Designing a minibinder against holo-ACP synthase

The target is holo-ACP synthase from Clostridium.

Target sequence: MLSVGIDLVEIPRIERAMQRNPRFCLRILGDLEYTQLQERGFPAASVAVSFCAKEAFSKALGTGVRGFSLGEVQLLRDELGKPYLLLKGGALAAARQQGLTFCVSATHTDKYASVTVIGEEQKTNEGVRKRCRSGAGRTSSAGRNRISDPDGKRRGGRRAAAQGQNARKKRGDFVRKRK

Starting binder: QKLTDEEKDDAIEEILENNPGGELTDEEMEILYEILRSEFSDEEVEEFIEQVGDLPPEQAVGLYVIRMVLR

Here is the predicted structure of the unmutated complex.
Amino acid sequence: MLSVGIDLVEIPRIERAMQRNPRFCLRILGDLEYTQLQERGFPAASVAVSFCAKEAFSKALGTGVRGFSLGEVQLLRDELGKPYLLLKGGALAAARQQGLTFCVSATHTDKYASVTVIGEEQKTNEGVRKRCRSGAGRTSSAGRNRISDPDGKRRGGRRAAAQGQNARKKRGDFVRKRK
Amino acid sequence: QKLTDEEKDDAIEEILENNPGGELTDEEMEILYEILRSEFSDEEVEEFIEQVGDLPPEQAVGLYVIRMVLR
């Protein structure tokens, strides 16, 4: 059984978002993804493809962006340049809960980026012969455990520095009077 | 009074630095509310606040980023 998500975005929208939000890439990219794009100067087309991958993934799950942050879905390229998803944290947990593994395809023009994500149910070992690549920074394992978290940290350091706040507040108490 | 883009970005970063993985405080929700009002209609803001009410800060910020790209 297949689950499919697709997303399309205008690259100029990504470019404007990057210009207006100096930390845009820190907010959407996971650590390995950020490092790869930073080395290339954050090309707007590549950032747009990464954005689309997260959206397409959420659509394939059918949940929207709930239960995981955008950086937990990383679009990476292997040594041949082939895209794959690395899932971490809540995104990995959600994929496992639905019994899905994922593969991805991405393309762009000068104006548009698009990504398709296909989730495949893990029904039997017969299905693993040609499984879509998923989160495979460490793909040397027996294939069933390809989604891995090699070190899990962003290299920007800012997220690590923000650790430590644990105060909890009831959501209902915040209902702001509409002015 | 509209916040500048840099002020909004700095405010969001402060929320993330002070509240990794926890719930948003009342003060942080108020800051996020002011940011949203500067970018979106009252109806869009109300919808967003309802979506984000029980989310950790990084997920709430992710939803904000998506809205900014798509508007």

Every structure and outcome here was computed, and none rests on a binding measurement.

The first variant was L63H, in the binder's fourth helix, where leucine only grazed target V65. The predicted effect was positive, and this became the best design so far. Histidine lay against V65 and hydrogen-bonded to its backbone, while the pose shifted and binder E58 reached target S69. A side chain able to pack and also bond probably suited this loop.

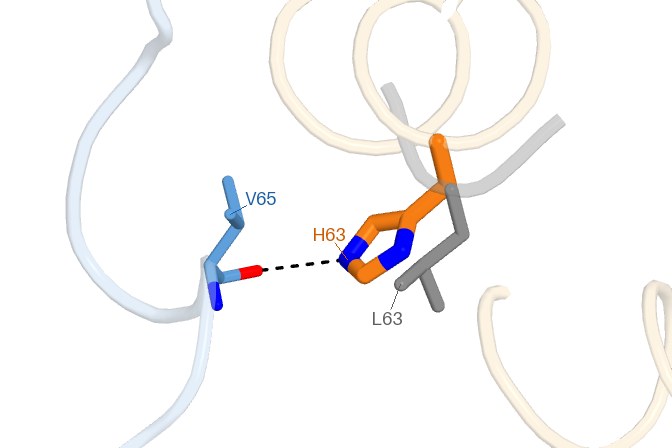
L63H beside target V65, with the old side chain gray, the new one orange and target residues blue. These views use one predicted model apiece and draw its polar contacts as dashes; the text goes by what most predictions agree on, which may be fewer bonds.

D10Y+P20E+E58I replaced an aspartate paired with target R23, a loop proline brushing target R158, and the glutamate against S69. The modelled interaction got weaker. I58 still touched S69, but Y10 merely skimmed target K170, and binder D9 lost its bond to the R23 backbone. Reduced contact with R23 may explain this, though no mutation was tested alone.

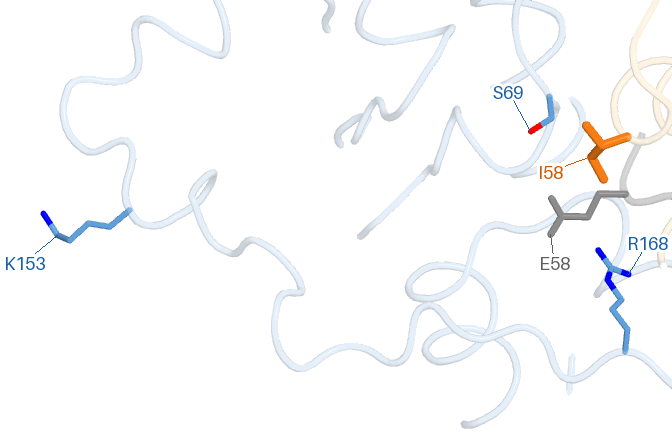
E58I with target S69, K153 and R168.

V69I enlarged a fourth-helix valine nestled among target I14, F24 and F51. By the model, the variant was less likely to bind. Isoleucine kept those neighbors and its backbone bonded to target R13, but binder E58 left target S69 and binder I66 left target L70. The extra bulk perhaps nudged the helix out of its fit.

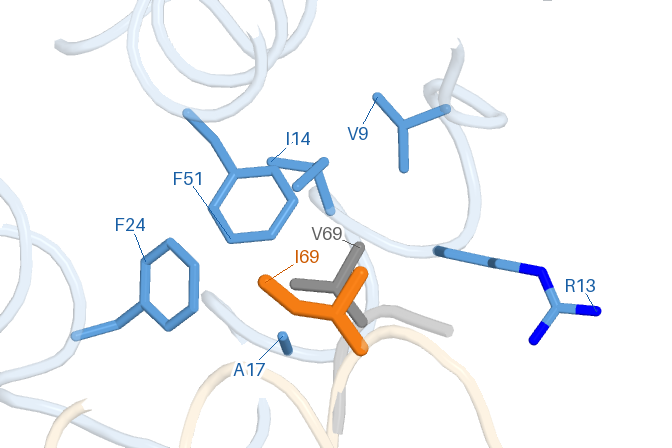
V69I among target R13, I14, F24 and F51.

K8A+I49Y+M68R changed a lysine near the like-charged target R20, an isoleucine grazing target V175, and a methionine at the edge of target R20 and N21. The predicted effect was strongly negative. The binder could not be placed reliably, so contacts offered no explanation. Repulsion between the new arginine and R20, or crowding by tyrosine, were possibilities.

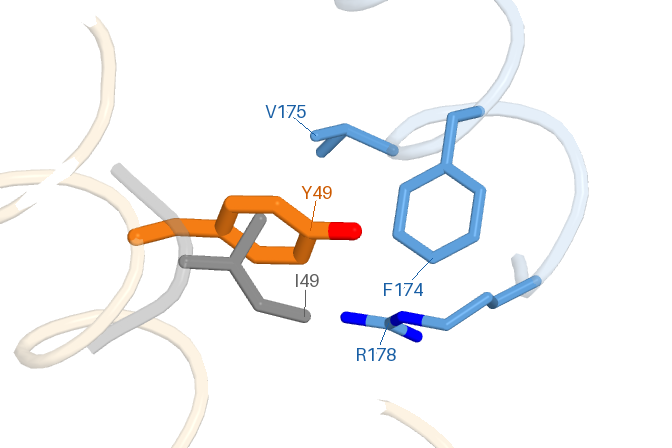
I49Y, laid onto the earlier pose, near target F174, V175 and R178.

In D9Y+E17H+V61Q, the old D9 formed salt bridges with target R23 and R27, whereas E17 only brushed target R155, G157 and R158, and V61 grazed R27. The modelled interaction became much weaker. Y9 bonded to target N21 and leaned on R27, but binder I12 and E13 lost their packing against the arginines. Removing the charge at position 9 was a plausible cause, even though binder E6 and D10 found new salt bridges.

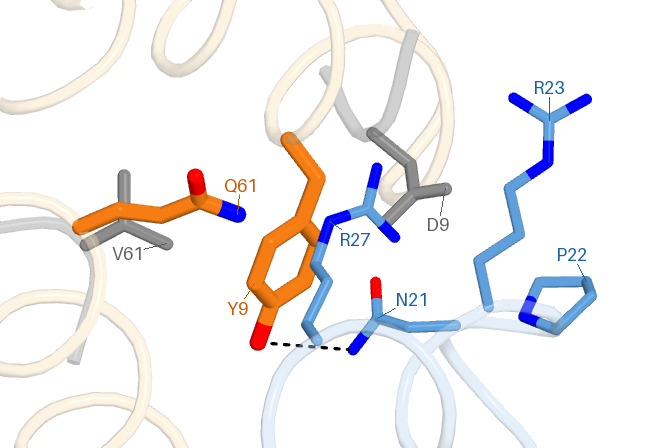
D9Y and V61Q with target N21, P22, R23 and R27.

G53E added an acid to the third helix, where glycine lay just within reach of target R171. The predicted effect was neutral, and the mutation was not kept. Glutamate found no lasting partner, suggesting that a nearby opposite charge was not enough.

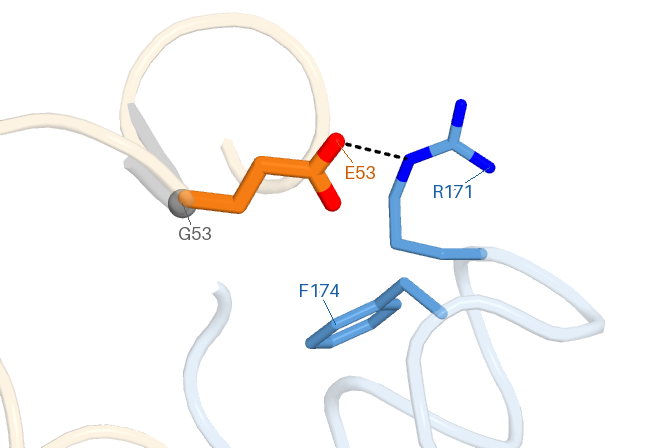
G53E near target R171 and F174, with the old binder laid onto the new pose.

V65L lengthened the binder's own V65, which rested on target F24 and I28. The modelled interaction stayed about the same, so valine remained. Leucine kept F24 and traded I28 for target R27. This site apparently accepted extra bulk more readily than position 69.

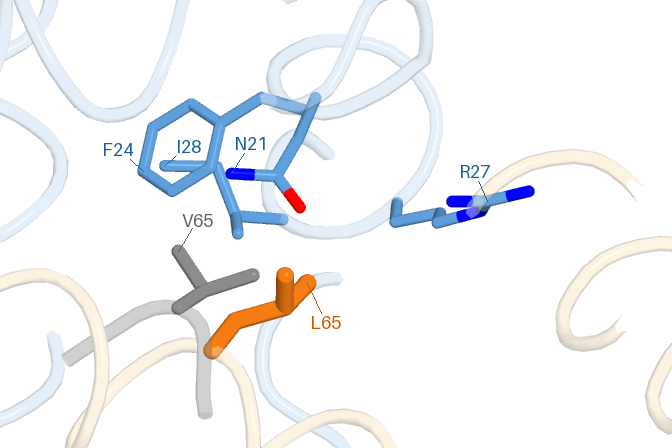
V65L with target F24, R27 and I28.

D26S+L55I+Q59E altered an aspartate against target K170, a loop leucine against target R66, and a glutamine that touched target F68 and bonded to the backbone of target G67. The model made this variant far less likely to bind and gave it no dependable placement. Glutamate cannot ordinarily donate a hydrogen bond as glutamine does, which may have mattered, but the cause was unresolved.

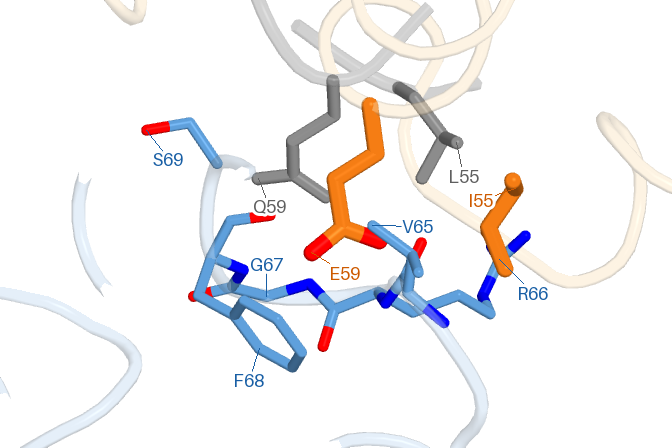
Q59E and L55I, laid onto the earlier pose, beside target R66, G67 and F68.

E17G+Y33F+E39Q changed the glutamate near target R155 and R158, a second-helix tyrosine lying on target F174 and R178, and a glutamate paired with target R20. A large negative effect was predicted, with the binder's position too uncertain to read contacts. Lost negative charge, the missing hydroxyl or a helix loosened by glycine could each have contributed.

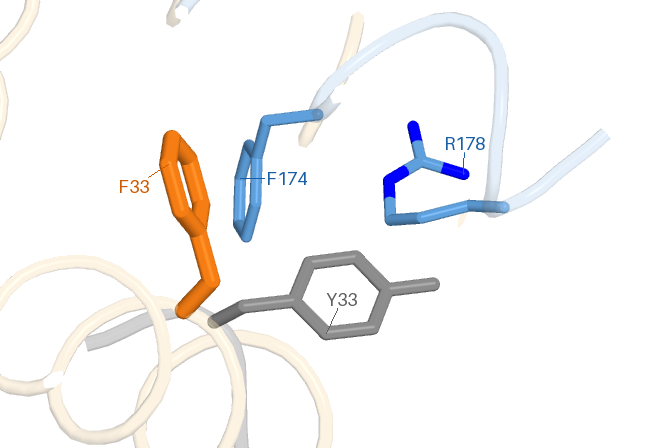
Y33F, laid onto the earlier pose, with target F174 and R178.

E46Q neutralized a third-helix glutamate that had no stable target partner. By the model, binding was about as likely as before, and glutamate was retained. Glutamine also made no lasting contact, so the charge seemed dispensable in this design.

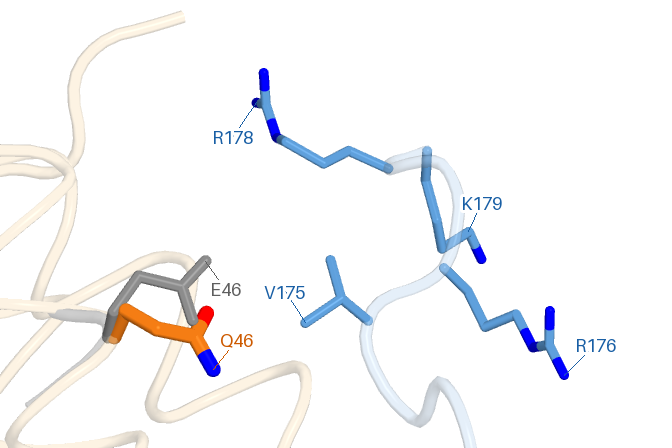
E46Q near target V175, R176, R178 and K179.

N19K+I49L+R71Y replaced a loop asparagine with no regular contact, the isoleucine grazing target V175, and the terminal arginine, which sat near target R20 and bonded through its backbone to target R13. The modelled interaction weakened greatly. Neither K19 nor L49 engaged the target, Y71 only skimmed target R13 and R16, and binder D9 moved toward R20, losing its bond to the R23 backbone. Disturbance at both ends of the binder may have been responsible.

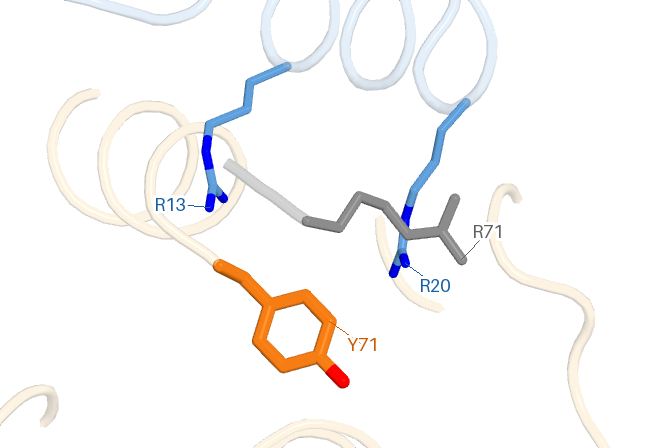
R71Y with target R13 and R20.

D9E lengthened the first-helix acid that bridged target R23 and R27 and made backbone-mediated hydrogen bonds with both. The predicted effect was negative. Glutamate preserved the salt bridges but lost the hydrogen bonds, and binder E13 no longer lay against R23. Together with the tyrosine variant, this suggested that aspartate's short reach mattered here, and that charge alone was insufficient.

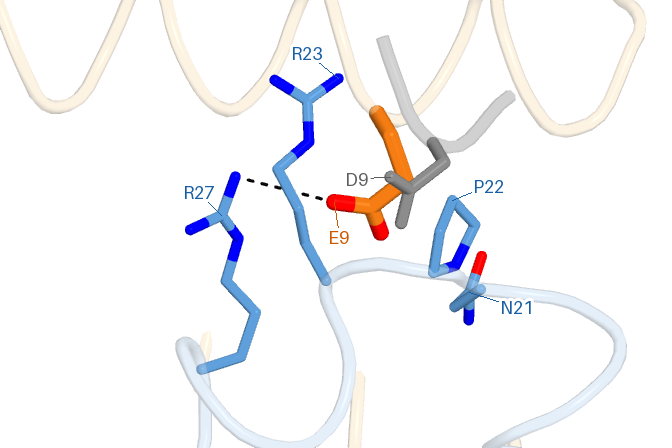
D9E with target N21, P22, R23 and R27.

E13Q removed the charge from a residue that rested on target R23 and formed a salt bridge with R27. The modelled interaction was essentially unchanged, and the mutation was set aside. Glutamine still touched R23 and hydrogen-bonded to R27, which evidently served about as well.

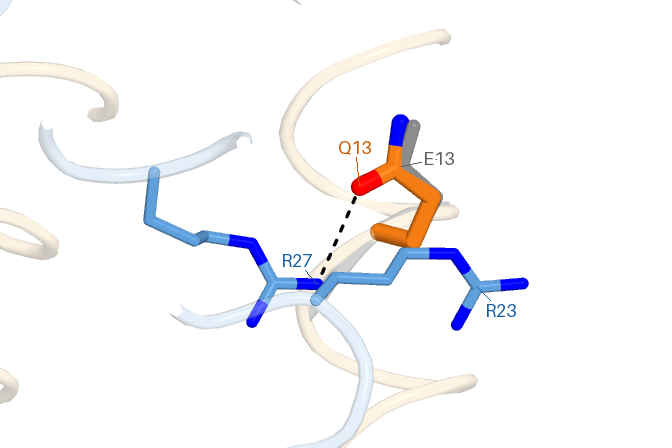
E13Q with target R23 and R27, with the old binder laid onto the new pose.

H63V replaced the histidine bonded to the backbone of target V65. The variant was less likely to bind, by the model. Valine hardly reached that residue, and binder E58 lost target S69. This mirrored the original leucine and supported the inference that histidine's hydrogen bond helped seat the helix.

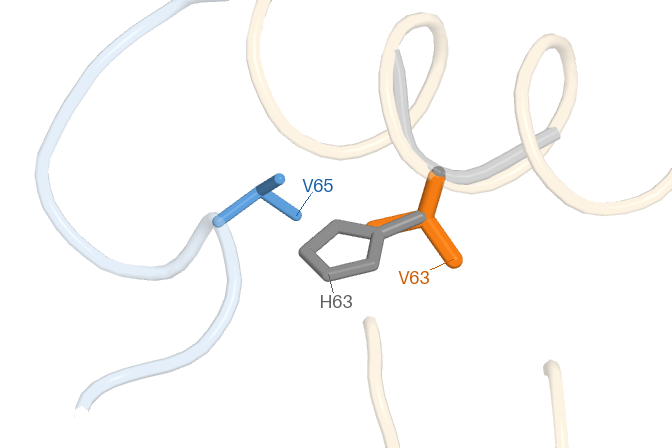
H63V beside target V65, with the old binder laid onto the new pose.

I49L+G62D+L70R changed the isoleucine grazing target V175, a glycine just touching target L70, and the binder's own L70, whose backbone bonded to target R13. The modelled interaction got stronger, and all three mutations were kept. L49 settled against V175, while D62 contacted target S69 and bonded to the backbone of target L70. R70 formed salt bridges with target D7 and E55 and bonded to the backbone of target L8. In the shifted pose, binder E58 also hydrogen-bonded to S69, and binder E30 paired with target R178. The new polar contacts probably helped, but no mutation could be credited alone, and I49L had also appeared in a much poorer variant.

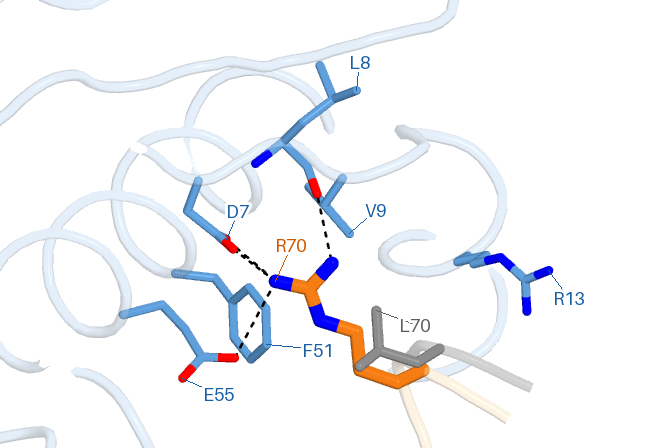
L70R with target D7, L8, R13 and E55.

The best design overall carried I49L+G62D+L63H+L70R. Its interface was confidently modelled, and it was predicted to be far more likely to bind than the start.

Final binder: QKLTDEEKDDAIEEILENNPGGELTDEEMEILYEILRSEFSDEEVEEFLEQVGDLPPEQAVDHYVIRMVRR

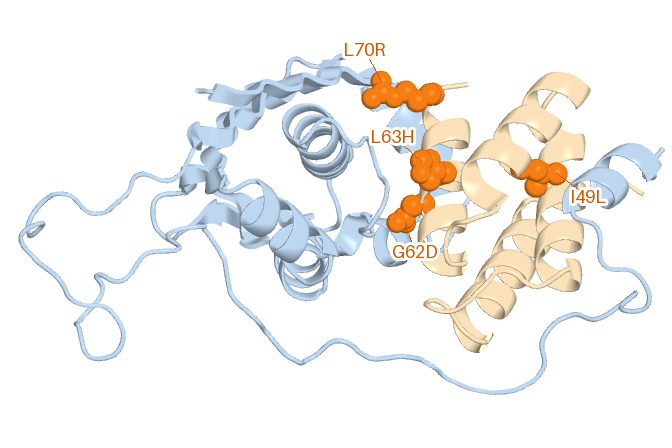
The final complex, with the target pale blue, the binder pale orange and side chains that differ from the start as orange spheres.

The predictions favored a fourth helix with hydrophobic residues at binder positions 65, 66 and 69, facing target I14, F24, I28 and F51. Position 69 preferred valine to isoleucine, while 65 accepted valine or leucine. Around these, the model favored side chains that hydrogen-bonded to the target backbone, most clearly histidine at 63. D62 and an arginine at 70 facing target D7 and E55 were favored as part of a combination with L49, and Q59 was never separately tested.

On the first helix, the predictions favored aspartate at 9 against target R23 and R27, with either glutamate or glutamine at 13. Binder E30 and Y33 covered target F174 and R178, though their individual worth was not established. By the model, the things to avoid were an aliphatic residue at 63, a longer side chain at 9, extra bulk at 69, and combinations that stripped away existing salt bridges and hydrogen bonds.